# Designing a minibinder for bacterial chorismate mutase

Target, bacterial chorismate mutase: MIDDLREKIDEIDDQIIPLLEERLKIAKEIKKFKKKGQIFDPKREDQILSKTESHYIKDIYKTIFKNSKKVQLDDL

Starting binder: NEEGEEEVSEDSAKLFLESFLEDVQELLEEAEALGSKKLIKKAKKLRKAVRKLVRKGSRKVSEHNKIYSRIFNIQEEINNA

Backbone model:
Amino acid sequence: MIDDLREKIDEIDDQIIPLLEERLKIAKEIKKFKKKGQIFDPKREDQILSKTESHYIKDIYKTIFKNSKKVQLDDL
Amino acid sequence: NEEGEEEVSEDSAKLFLESFLEDVQELLEEAEALGSKKLIKKAKKLRKAVRKLVRKGSRKVSEHNKIYSRIFNIQEEINNA
């Protein structure tokens, strides 16, 4: 049944959402150690992307990186 | 080490440059909404610079950092307009 699969996706999303929120909290904390204009760290992003061969996951991380940098900049 | 020779992987470079093109296109749309010929010109020049790095397949950290800095500066000008 499609409803059973949607319930499994809901359980997965219940895990993903808090992890992304925690990731965002840590990104804000890291900002405290960065200088203005030093928000982009391509070597670090490259390292994270190397953990997967999945195009799908890399595309998701593009959005995660972009928004993490935005949040660090908005804290001006 | 003048890590201007520092490089990222080819796959990451493509992803970063695609993200930069998206950012610059958004800046251009915002500049157009403001009616600022100055900011429109800056955004178009930056888009051309990013497209050049795409054609080169640039993996250089220094070149990517320069693009990000230019995106940041135009965004600040838009926010202060």

All structures and binding changes described here are computational predictions, not laboratory measurements.

## The binder's first helix

Q: Suppose the binder carried E22R. Would it be predicted to bind more poorly?

A: Yes, far more poorly. Glu22, in the first helix, forms salt bridges with target Lys62 and Lys66. Arginine would bring positive charge to those lysines, so repulsion is a likely cause, although the variant cannot be placed reliably on the target. The starting design remains the current lead.

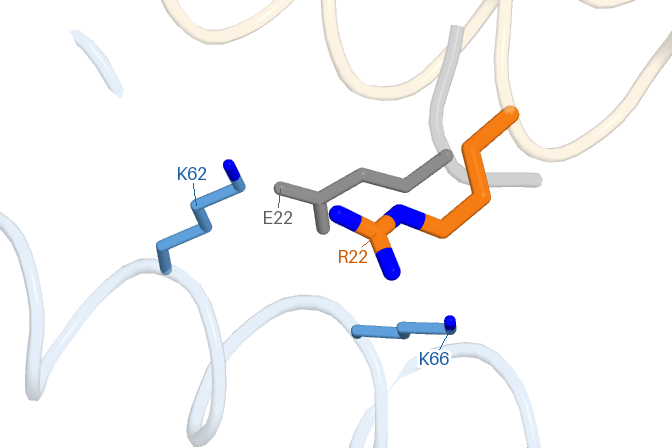
E22R beside target Lys62 and Lys66, with the old side chain in gray, the new one in orange and target residues in blue. The close-ups each come from a single predicted structure, whose polar contacts are dashed; the description keeps to bonds found in a majority of the models.

Q: Do L15W and E76D together improve or worsen predicted binding?

A: They worsen it greatly and are dropped. Binder Leu15 packs against target Leu49, Lys58 and Lys62, while Glu76, in the third helix, only grazes target Leu76. Tryptophan may be too bulky at position 15, but with paired mutations and no dependable modelled complex, that remains a guess.

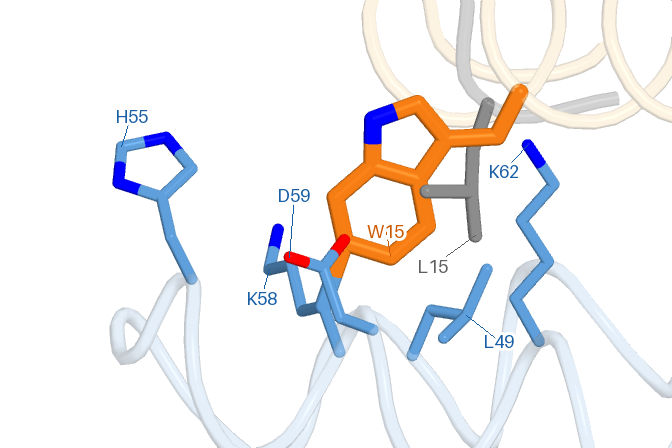
L15W with target Leu49, His55, Lys58, Asp59 and Lys62.

## The third helix and its surroundings

Q: Do L15I, N65Q and Y68W strengthen or weaken the modelled complex?

A: They strengthen it, and this variant becomes the current lead. Ile15 keeps leucine's partners. In the third helix, Asn65 hardly reaches target Phe40 and Pro42, whereas the longer Gln65 hydrogen bonds to the Phe40 backbone. Trp68 retains tyrosine's packing against target Ile39, Phe40 and Lys69 and extends it to Leu73. Greater reach plausibly helps, though no single mutation can take the credit.

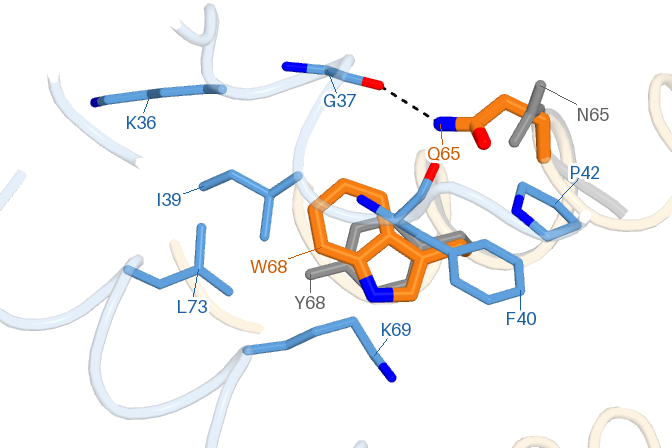
Y68W and N65Q with target Lys36, Gly37, Ile39, Phe40, Pro42, Lys69 and Leu73.

Q: Would F72V be a step backward in predicted binding?

A: No, a step forward, and it joins the current lead. Valine packs against target Lys36 and Leu73 just as phenylalanine does, so the smaller side chain may work by letting its neighbors settle. Binder Trp68 gains a hydrogen bond to the target's Lys36 backbone, and binder Glu26 gains salt bridges with Lys66 and Lys70, although Glu22 loses its bridge to Lys66.

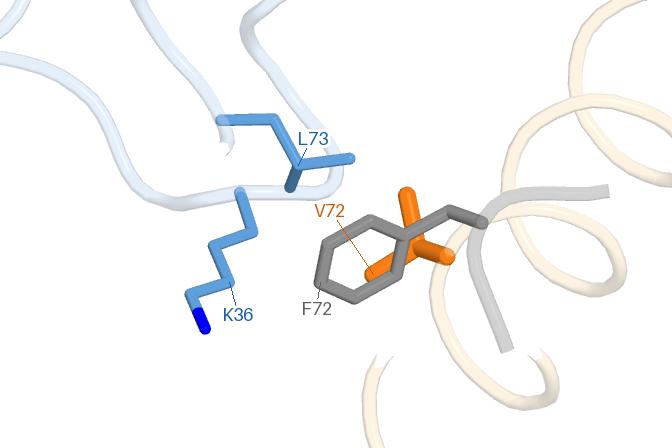
F72V with target Lys36 and Leu73.

## The opening loop and the acidic face of the first helix

Q: Are E6L, E7Q and E22K expected to strengthen the binder's hold?

A: No, predicted binding weakens, and none is kept. In the opening loop, Glu6 and Glu7 only brush target Lys43. Leu6 makes no lasting contact, while Gln7 reaches Lys43 through a backbone hydrogen bond. Lys22 loses glutamate's salt bridge to target Lys62. That charge reversal is the likeliest culprit, given E22R, but it is not isolated here.

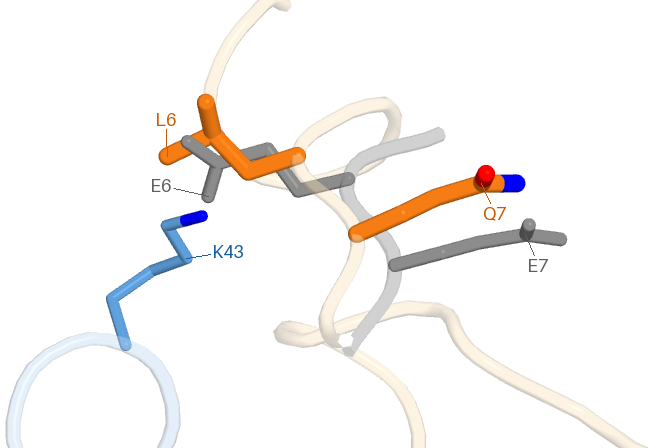
E7Q and E6L near target Lys43.

Q: Could E22W, E26W and E76D cost the binder some of its predicted grip?

A: Yes, the grip loosens greatly, and the current lead stands. Trp22 gives up the salt bridge to target Lys62 and merely skims Lys66. Trp26 gives up the bridges to Lys66 and Lys70 and finds no stable partner. Asp76 preserves the bridge that Glu76 now makes to target Lys36, so suspicion falls on the tryptophans, which cannot supply negative charge.

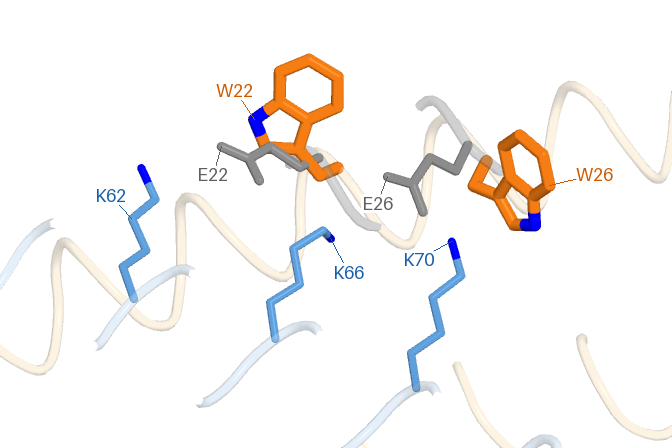
E22W and E26W with target Lys62, Lys66 and Lys70.

## The loop before the third helix and the binder's far end

Q: Suppose G57K were present. Would the binder be a poorer one in the model?

A: No, about as good as before, and it is not adopted. Neither glycine nor lysine at this loop position touches the target consistently. Binder Gln65 trades a hydrogen bond to the target's Gly37 backbone for packing against Pro42, apparently at little cost.

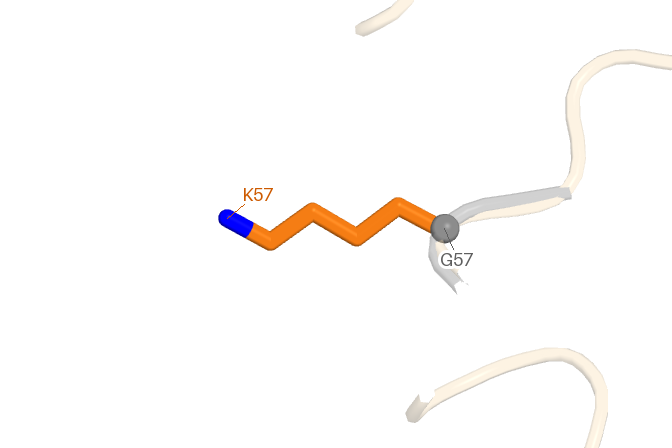
G57K, with no target residue near enough to be drawn.

Q: Does N80K improve or worsen computed binding?

A: Neither; it looks neutral and is left out. Position 80, near the end of the third helix, has no steady contact as asparagine or lysine, so the added charge probably lies too far from the target to matter.

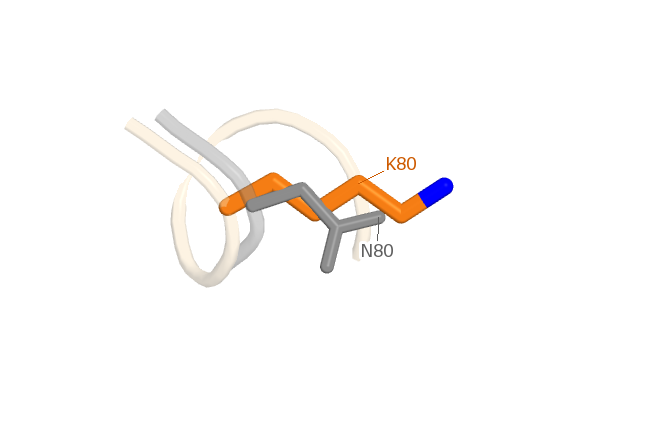
N80K, with no target residue within drawing range.

## Along the helices and the opening loop

Q: Do D11Y, E18P and E76P strengthen or weaken the predicted complex?

A: They weaken it severely and are discarded. In the first helix, Tyr11 keeps aspartate's packing against target Lys58 and adds His55. Pro18, however, loses glutamate's salt bridge to target Lys62, and Pro76 loses the one to Lys36. Proline also lacks the backbone NH that helices rely on, so lost charge and strained helices may both contribute.

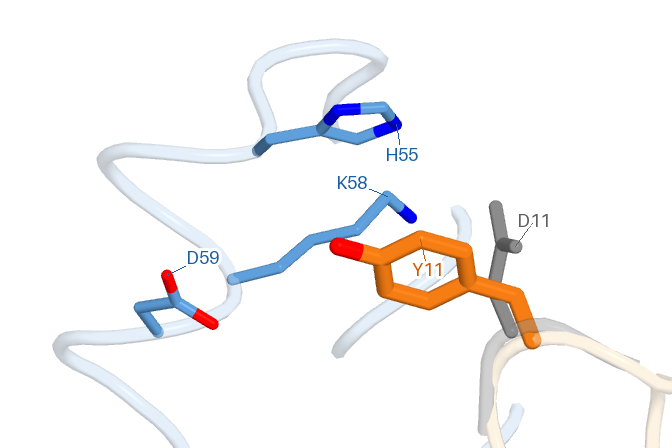
D11Y with target His55, Lys58 and Asp59.

Q: Would E6R be a step backward for modelled binding?

A: No, more like standing still, so Glu6 stays. Glutamate and arginine alike make only glancing contact with target Lys43. A charge reversal seems tolerable in this loosely engaged stretch of loop.

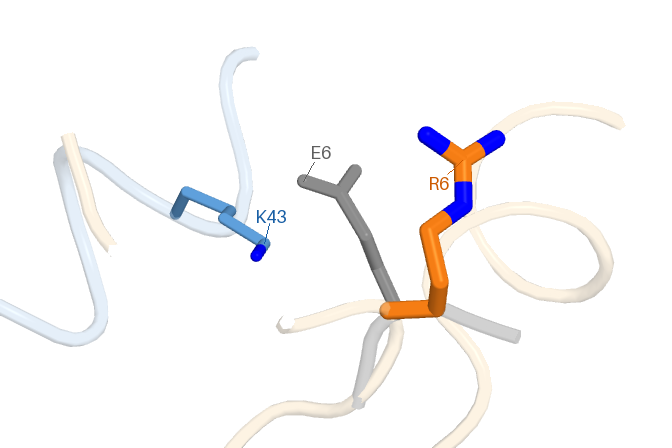
E6R near target Lys43.

Q: Does W68G strengthen the binder's predicted hold on the target?

A: No, the hold gets weaker, and Trp68 stays. Its ring packs against target Gly37, Ile39, Phe40, Lys69 and Leu73, and it hydrogen bonds to the Lys36 backbone. Glycine leaves only a faint contact with Phe40, and binder Gln65 loses its hydrogen bonds to the target backbone too. This single mutation suggests that a large side chain here anchors the third helix.

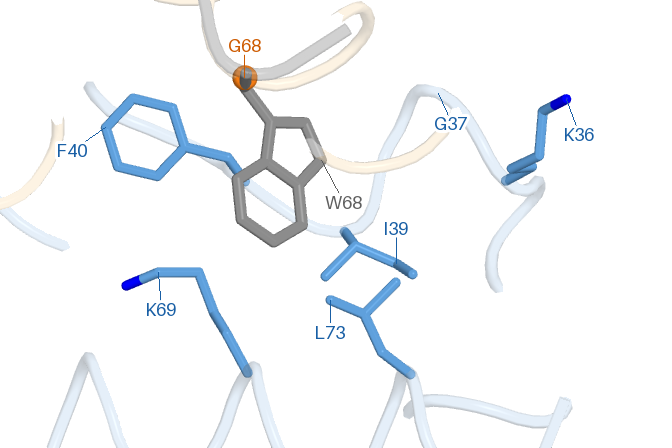
W68G with target Lys36, Gly37, Ile39, Phe40, Lys69 and Leu73.

Q: Could V8F cost the binder some of its computed grip?

A: Yes, the grip loosens, and Val8 is retained. Both residues at this loop position pack against target Pro42 and Asp46, so the direct contacts do not explain the loss. Binder Phe16 does lose contact with target Leu49, hinting that the larger ring shifts the first helix.

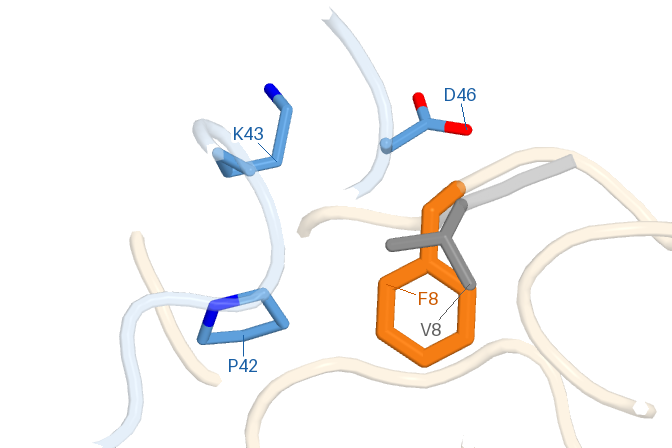
V8F with target Pro42, Lys43 and Asp46.

## Polar side chains across the interface

Q: Suppose D23N and Q65H were present. Would predicted binding be poorer?

A: Yes, poorer, and neither is kept. In the first helix, uncharged Asn23 barely reaches target Lys66, with which aspartate forms a salt bridge. His65 packs against target Pro42 but lacks glutamine's hydrogen bonds to the Gly37 and Phe40 backbone. Either loss could account for the result.

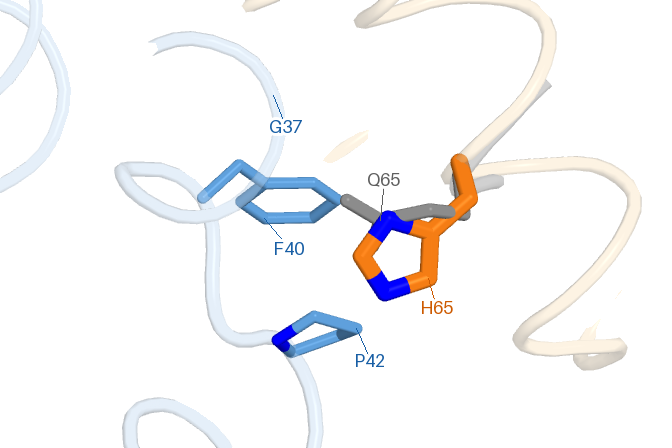
Q65H with target Gly37, Phe40 and Pro42.

Q: Does E6Y improve or worsen binding in the model?

A: Neither, and the current lead is unchanged. Where glutamate only brushes target Lys43, tyrosine packs against it and hydrogen bonds to Asp46. Binder Val61 loses its own packing against Lys43, which may offset the gain. New contacts need not mean better predicted binding.

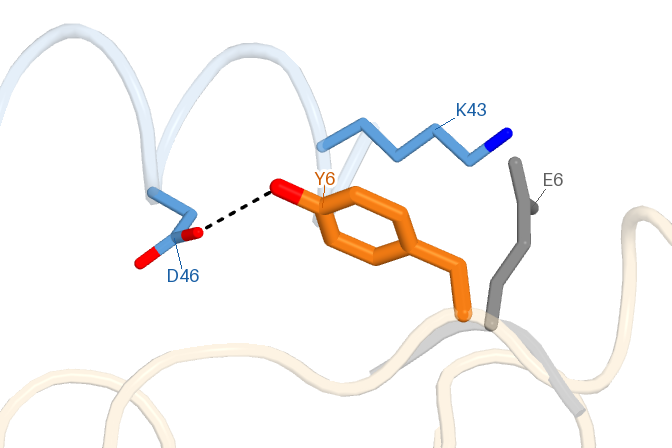
E6Y with target Lys43 and Asp46.

Q: Do S19T and S69G strengthen or weaken the computed complex?

A: They strengthen it, and both enter the current lead. In the first helix, Ser19 only grazes target Lys62 and Lys66, whereas threonine, with its extra methyl group, packs against Lys66. Binder position 69, in the third helix, has no steady target contact before or after. Threonine is the more obvious explanation, but an indirect effect of glycine is possible. The gain comes even though binder Glu18 loses its salt bridge to Lys62.

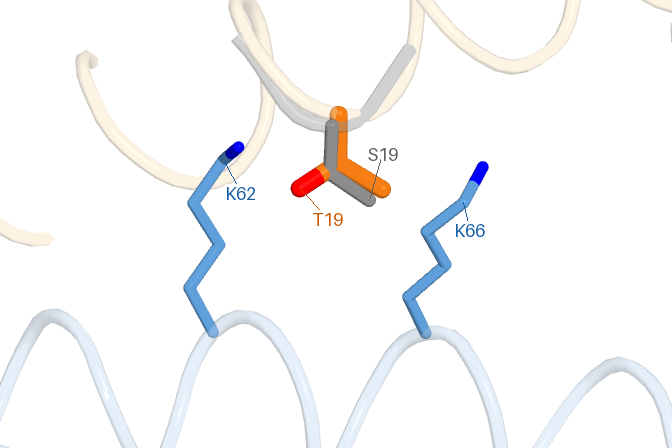
S19T with target Lys62 and Lys66.

Q: Would E26K be a step backward in expected binding?

A: Yes, predicted binding worsens, so Glu26 stays. Its salt bridges to target Lys66 and Lys70 give way to a positive charge close to Lys70. Binder Glu18 regains its bridge to Lys62, apparently without making up the loss.

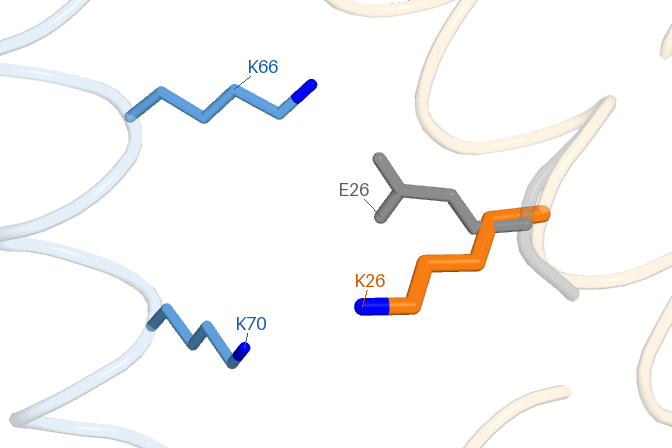
E26K with target Lys66 and Lys70.

## What the target wants

The best design carries L15I, S19T, N65Q, Y68W, S69G and F72V. It is predicted to bind far better than the start, with a confidently modelled interface.

Final binder: NEEGEEEVSEDSAKIFLETFLEDVQELLEEAEALGSKKLIKKAKKLRKAVRKLVRKGSRKVSEHQKIWGRIVNIQEEINNA

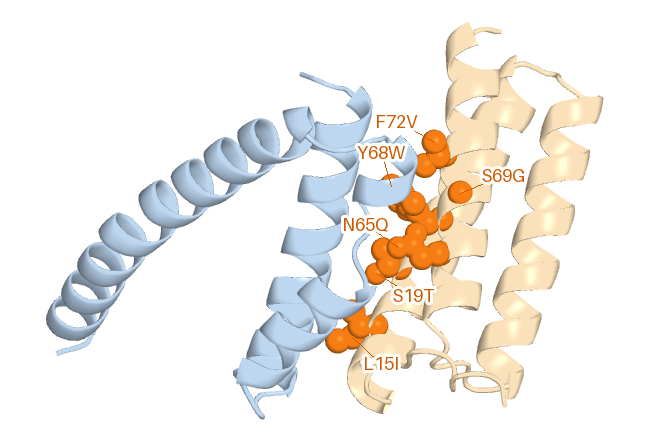
The whole final complex, with the target in pale blue, the binder in pale orange and side chains that differ from the start as orange spheres.

The predictions favor acidic residues facing the target's lysines: binder Glu22, Asp23 and Glu26 against Lys62, Lys66 and Lys70, and Glu76 against Lys36. They also favor a large aromatic, Trp68, over target Ile39, Phe40 and Leu73, with a compact Val72 nearby and Gln65 reaching the Phe40 backbone.

Modest side chains suit binder positions 8, 15 and 19, here valine, isoleucine and threonine. Binder Phe16 and Phe20 pack against target Phe40, Val61 lies on Pro42 and Lys43, and Ser9 and Ser12 hydrogen bond to Asp46, though none of these binder residues was varied.

The predictions argue against positive charge at binder positions 22 and 26, an aromatic ring at 8 and glycine at 68. Tryptophan at 15, 22 or 26 and proline within the helices also look unfavorable, though they appear only alongside other mutations. The single substitutions at positions 6, 57 and 80 make little predicted difference.